Engineer: The target is a molybdopterin-binding oxidoreductase domain protein from Pseudoxanthomonas: MRHRFRTSALILCCLGVPLASAFAQSHAAHAPASPVPDRMELAWSPALIDGLPRHDVSIDVHGTPLRCEGVALVDLLRRAGAMPAEPLRGAHLARRVDVMSSDGYRVVFSLGELDRSLGKQAVYVADRCNGQPLDAREGPARLLVPGDSRPARSARQIKTFVIE

The starting design is an 80-residue minibinder: SRYDRLDDKVYQLLKEAEALILRVENAAQRRVFAEVFLGIVDDYNQDDVSYAQLEVLEFRVRTVIASLKRRLEKERRARQ

Predicted starting complex, target first:
């Protein structure tokens, strides 16, 4: 028999806005800016994308089409808990994801540019291209940024996502 | 069974994550972790969770635990 996990009431208390805080909002002095959430690191794993909606995506690489299949980066980040649900608000507007490749190449996207209620930048994480899993030069996963004018942010050989 | 062993592993990881969250001192960070954790618990508590879904859940909980341990270490060092 499979048991359900029962969350402690103490965890539920972590989520609430205290009643005193709700009433004080109309009378409070300006609060300092909300702290930036802690840095999160996601090492590449197929589990990051398994079960997420998949998309066919093409980019042009120096006149040659590259056709891949992958998931939206924003969906990956949200399921991992690295990015809050839409709409992106407050201190999260200043956050970013750094995508780090095995060879030291790094690219960055702001969370705001990825959020579908804001920038709506389509960025994909692909594990298959041209009908095949990625080889060692490309894989295990790569980015595709079809809206970019050049493929410079369509980085290969994804190793780590760092969200700050 | 293989399924039952993985299910028990995920359950124990959830218990560990819950305990670590309650040790976080910074209230804003604790809330962020609690929200992520509760999303995982909701998915774990779904009917008819497959073996493949349990593998994804294991990864997600381990990722949260790693982040929690880094937060707790940061807080420990700030007290020195």

Where does it sit?

Analyst: Binder helices 1 and 2 hold the target's N-terminal stretch, from Arg2 through Phe5 to Ile11 and Leu15. Helix 3 lies against target Asp38, Ala47 and Leu48. All structures and binding effects here are computed predictions, not measurements.

Engineer: With that binder as the baseline, what about isoleucine 21 to methionine and threonine 63 to histidine?

Analyst: The mutant is predicted to bind much worse. In helix 1, Ile21 packs against target Ile11, while Thr63 in helix 3 grazes target Glu41 and Leu42. No reliable pose emerges, so neither substitution can be singled out.

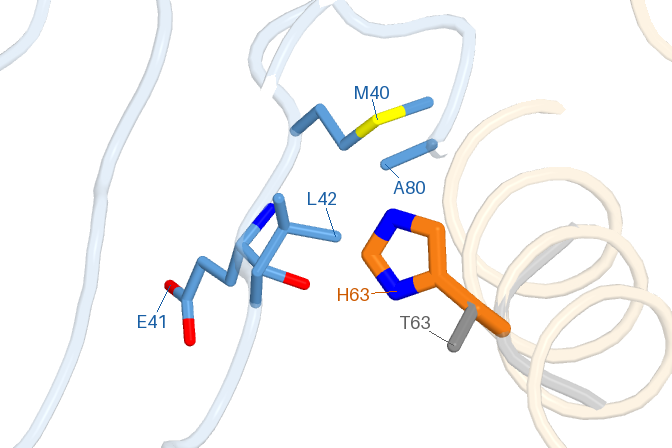
Threonine 63 to histidine, overlaid on the baseline pose near target Glu41 and Leu42, with the old side chain gray, the new orange and target residues blue. Throughout, dashed lines are the polar contacts of just the one model drawn; some don't hold up in repeat predictions, and the text doesn't count them.

Engineer: Leucine 14 to lysine and tyrosine 44 to tryptophan?

Analyst: The pair is predicted to be roughly neutral, so the baseline stays. Both original residues pack on target Phe5, and Tyr44, in helix 2, also holds target Arg2. The pose changes: Lys14 has no stable partner and Trp44 meets target His62, so this says little about tolerance at the original site.

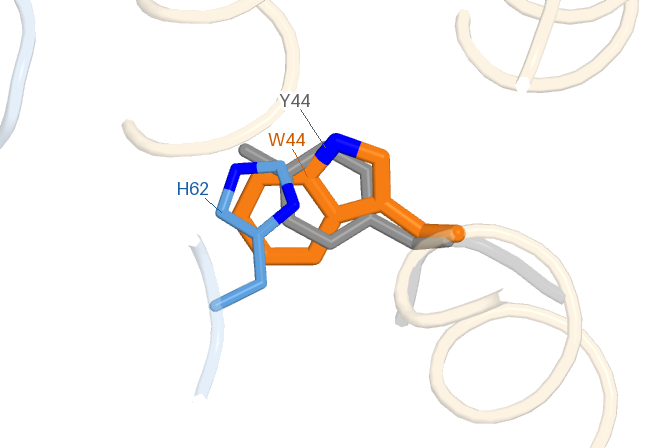
Tyrosine 44 to tryptophan near target His62, with the old binder overlaid on the new pose.

Engineer: Tyrosine 11 to isoleucine, asparagine 45 to tyrosine and leucine 54 to aspartate?

Analyst: Predicted binding is far weaker, with no dependable pose. Tyr11 covers target Phe5, Asn45 hydrogen-bonds with target Arg4 and the Phe5 backbone, and Leu54 in helix 3 skims target Arg2. A bulky ring may be unable to reproduce asparagine's bond to that backbone.

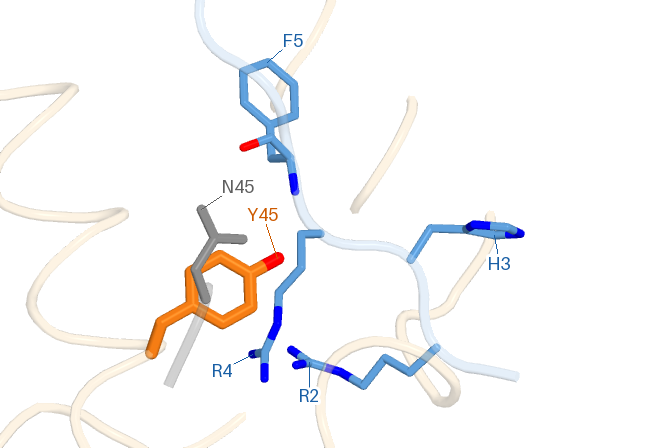
Asparagine 45 to tyrosine, overlaid on the baseline pose near target Arg4 and Phe5.

Engineer: Tyrosine 11 to glutamate, leucine 14 to tryptophan and arginine 70 to lysine?

Analyst: These are predicted to be strongly deleterious, and the pose is uncertain. Arg70 in helix 3 only brushes target residues 39 to 41. The other two flank target Phe5, where added charge and bulk could spoil nonpolar packing.

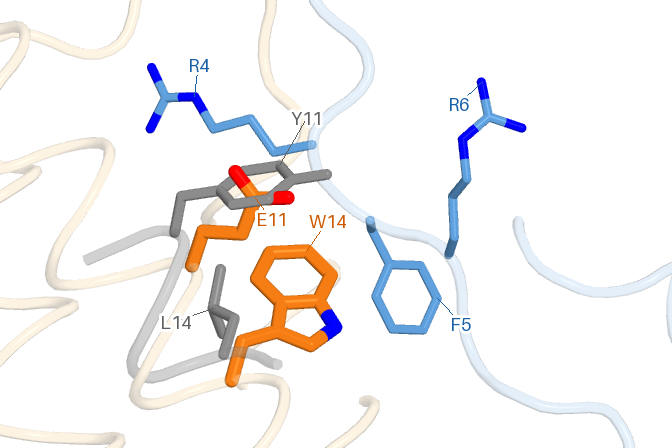
Leucine 14 to tryptophan and tyrosine 11 to glutamate near target Arg4, Phe5 and Arg6.

Engineer: Tyrosine 3 to lysine, phenylalanine 33 to glutamate and leucine 54 to valine?

Analyst: This mutant is predicted to bind worse, without a trustworthy pose. Tyr3 packs on target Arg2, which Leu54 grazes, and Phe33 in helix 2 has no regular target partner. Lysine might repel that arginine.

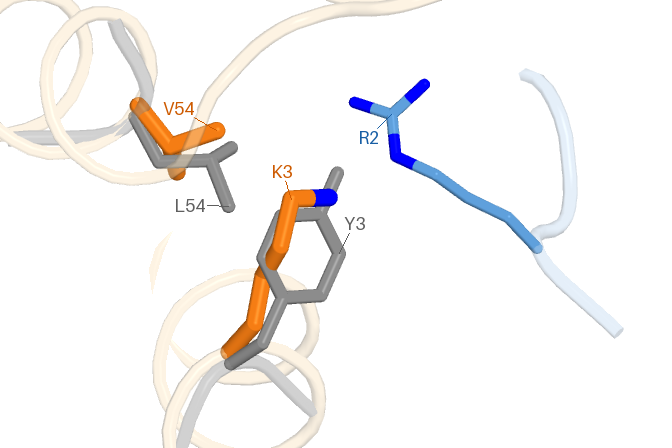
Tyrosine 3 to lysine and leucine 54 to valine, overlaid on the baseline pose near target Arg2.

Engineer: Aspartate 7 to tyrosine, glutamate 18 to asparagine and threonine 63 to histidine?

Analyst: Predicted binding is much weaker, and no pose is convincing. In helix 1, Asp7 forms a salt bridge with target Arg2, and Glu18 hydrogen-bonds to the target's Ser8 backbone. Tyrosine lacks the charge and asparagine may lack the reach, though His63 could also contribute.

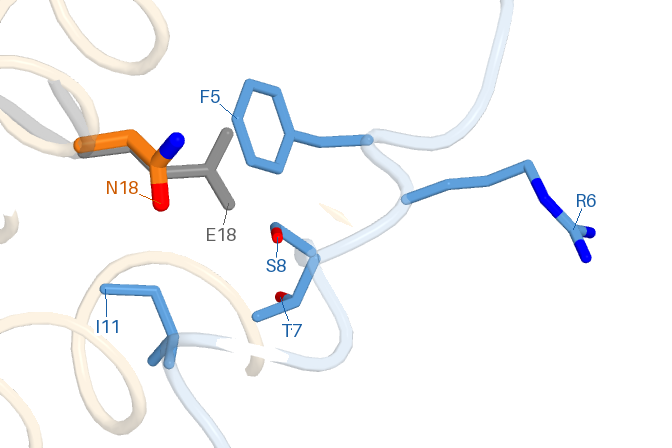
Glutamate 18 to asparagine, overlaid on the baseline pose near target Phe5, Ser8 and Ile11.

Engineer: Tyrosine 44 to phenylalanine, arginine 71 to glutamine and lysine 74 to glutamate?

Analyst: The set is predicted to be deleterious, leaving the pose unresolved. Phenylalanine keeps the ring Tyr44 lays on target Arg2 and Phe5. However, Arg71 and Lys74 in helix 3 both pair with target Asp38, and replacing them may turn attraction into repulsion.

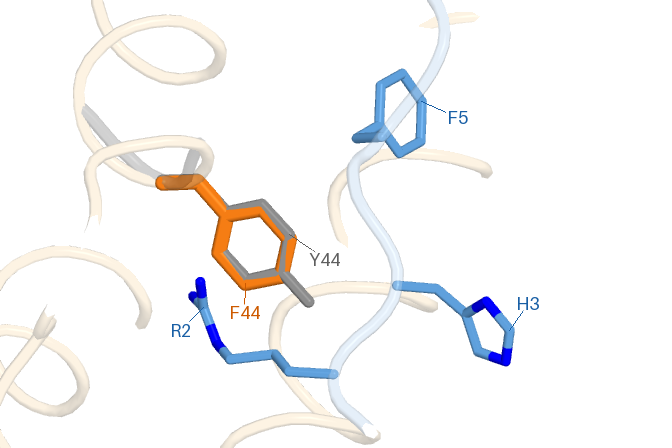
Tyrosine 44 to phenylalanine, overlaid on the baseline pose near target Arg2 and Phe5.

Engineer: Phenylalanine 59 to tyrosine and serine 67 to alanine?

Analyst: The mutant is predicted to bind much better and becomes the baseline. In helix 3, Tyr59 keeps the ring's packing on target Ser45, Ala47 and Leu48, and adds a hydrogen bond to the target's Ala43 backbone. Ala67 gives up a faint contact with target Met40. The new hydroxyl is a plausible cause, though it is not tested alone.

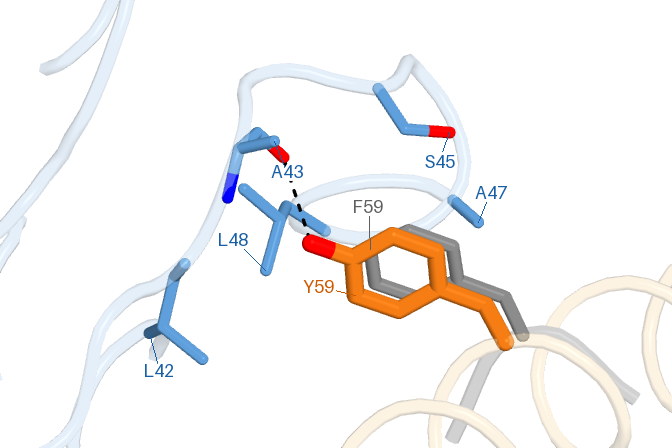
Phenylalanine 59 to tyrosine among target Ala43, Ser45, Ala47 and Leu48.

Engineer: Arginine 31 to isoleucine, phenylalanine 37 to tyrosine and aspartate 47 to proline?

Analyst: Predicted binding is weaker. In helix 2, Arg31 packs on target Leu15 and Pro35, whereas Ile31 only skims that area. Tyr37 keeps target Ile11 but loses Phe5, and proline removes the binder loop's salt bridge to target Arg4.

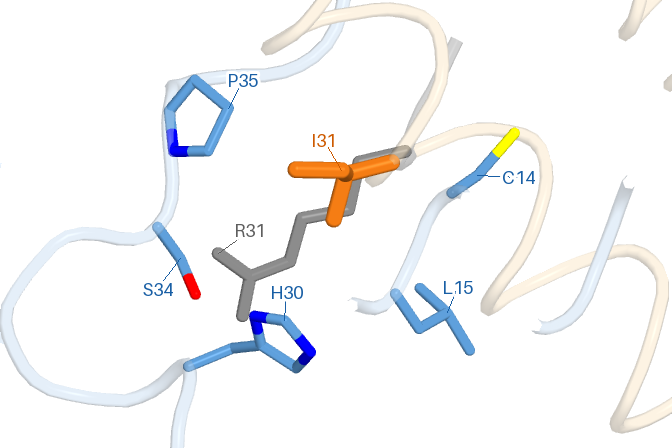
Arginine 31 to isoleucine near target Cys14, Leu15 and Pro35.

Engineer: Tyrosine 11 to glycine with phenylalanine 37 to tyrosine?

Analyst: This pair is predicted to bind worse. Gly11 has no side chain to cover target Phe5, and binder Tyr37 and Glu18 again lose that ring. The recurring losses suggest a hydroxyl at 37 disturbs this nonpolar cluster.

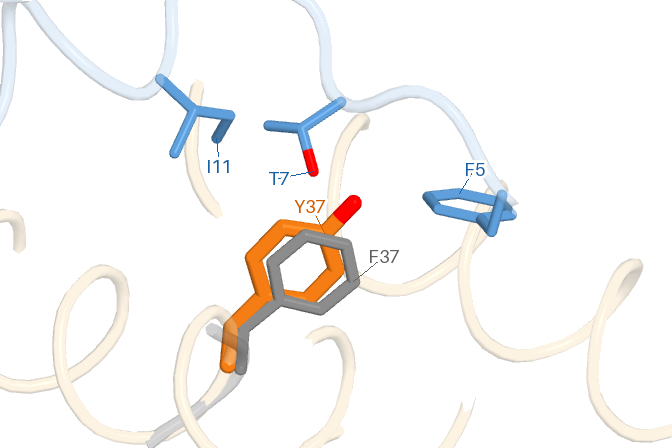
Phenylalanine 37 to tyrosine near target Phe5, Thr7 and Ile11.

Engineer: Leucine 38 to valine and valine 56 to glutamine?

Analyst: Together they are predicted to be deleterious. Leu38 in helix 2 packs on target Thr7, Ile11 and Leu15, which the shorter valine scarcely reaches. In helix 3, Gln56 trades packing on target Asp50 for hydrogen bonds to its backbone and to target Arg79. Those bonds may not repay the lost packing.

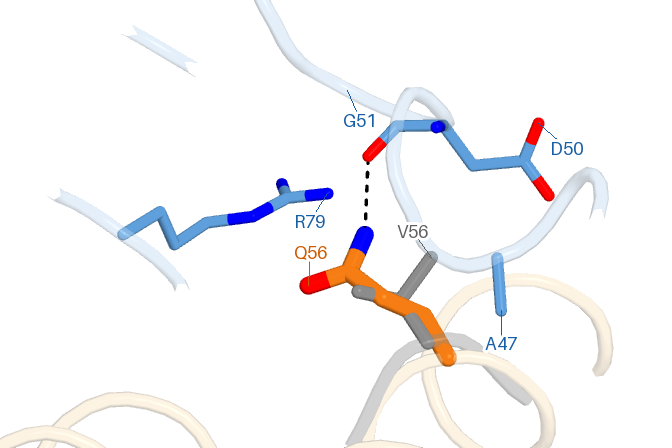
Valine 56 to glutamine near target Ala47, Asp50 and Arg79.

Engineer: Arginine 31 to histidine and glycine 39 to serine?

Analyst: Predicted binding is stronger, and both substitutions enter the baseline. His31 retains target Leu15 and Pro35, Ser39 makes no lasting target contact, and binder Leu38 loses Leu15. These contacts do not explain the gain, though replacing glycine might steady helix 2.

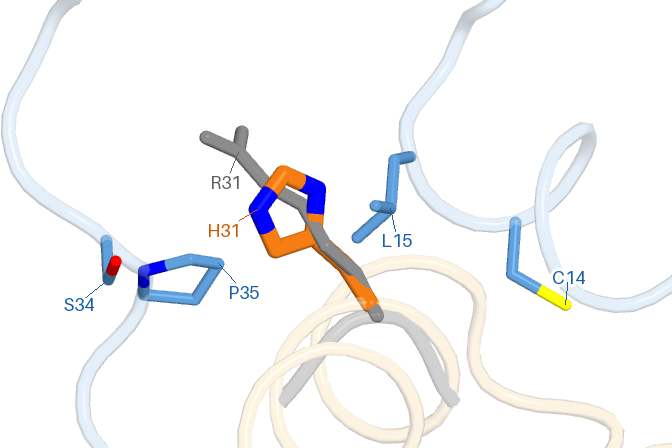
Arginine 31 to histidine near target Leu15 and Pro35.

Engineer: Lysine 15 to arginine and glutamate 35 to tryptophan?

Analyst: The mutant is predicted to bind far worse, with no credible pose. Binder Lys15 rests on target Phe5, while Glu35 in helix 2 packs on target Leu15 and hydrogen-bonds to target Ser34. Tryptophan may crowd that spot, but arginine cannot be ruled out.

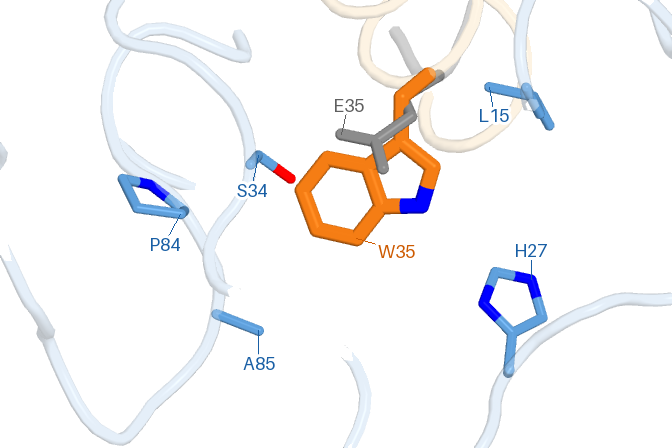
Glutamate 35 to tryptophan, overlaid on the baseline pose near target Leu15 and Ser34.

Engineer: Leucine 22 to alanine, glutamate 35 to serine and valine 36 to isoleucine?

Analyst: These are predicted to be beneficial, giving a new baseline. Ala22 in helix 1 gives up target Leu10 and Ile11, Ser35 loses the bond to target Ser34, and Ile36 still packs on target Gly81. Binder Lys74 loses its salt bridge, but Leu38 regains target Leu15. Smaller side chains may let the helices settle, although the cause is unclear.

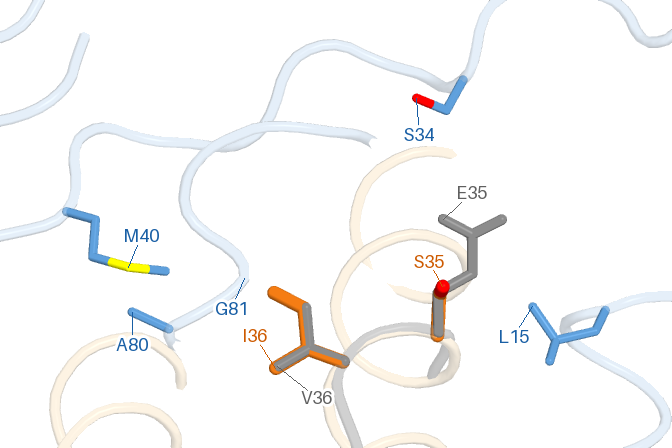
Valine 36 to isoleucine and glutamate 35 to serine near target Leu15, Ser34 and Gly81.

Engineer: Alanine 34 to valine, phenylalanine 37 to leucine and threonine 63 to tyrosine?

Analyst: Predicted binding is much weaker, and the placement is unreliable. Ala34 in helix 2 sits against target Leu15, Phe37 spans target Phe5 and Ile11, and Thr63 grazes target Glu41 and Leu42. Crowding at 34 or 63, or losing the ring, could be responsible.

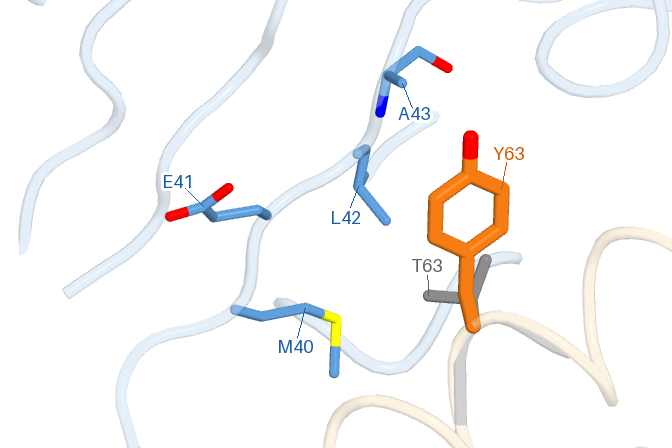
Threonine 63 to tyrosine, overlaid on the baseline pose near target Glu41 and Leu42.

Engineer: Phenylalanine 37 to histidine and aspartate 47 to valine?

Analyst: The pair is predicted to be strongly deleterious, with no firm pose. Histidine brings polarity to the contact with target Phe5 and Ile11, and valine cannot form Asp47's salt bridge with target Arg4. Either could matter.

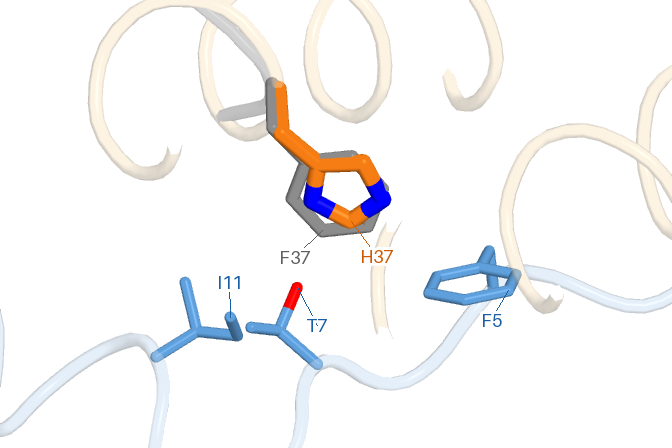
Phenylalanine 37 to histidine, overlaid on the baseline pose near target Phe5 and Ile11.

Engineer: Which design comes out best?

Analyst: The one carrying Ala22, His31, Ser35, Ile36, Ser39, Tyr59 and Ala67. It is predicted to bind much better than the start, with a confidently modelled interface: SRYDRLDDKVYQLLKEAEALIARVENAAQRHVFASIFLSIVDDYNQDDVSYAQLEVLEYRVRTVIAALKRRLEKERRARQ

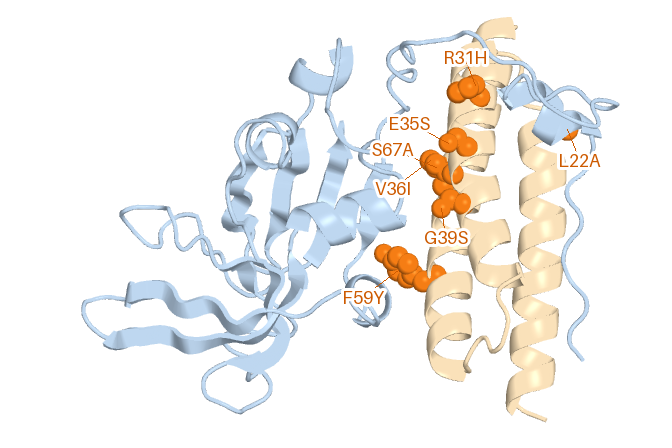
The final complex, with the target pale blue, the binder pale orange and side chains that differ from the start as orange spheres.

Engineer: What does this target want from a binder?

Analyst: The predictions favor nonpolar packing around target Phe5, Ile11 and Leu15, supplied by binder Tyr11, Leu14, Ile21, Phe37, Leu38 and Tyr44. They favor acidic Asp7 and Asp47 opposite target Arg2 and Arg4, and basic Arg71 opposite target Asp38. Binder Glu18, Asn45 and Tyr59 provide hydrogen bonds to the target backbone, with Tyr59 packing as well.

They disfavor replacing Phe37, shortening Leu38, removing those charge partners, or putting large rings at binder positions 35, 45 and 63. Since every mutant combines substitutions, each preference remains an inference.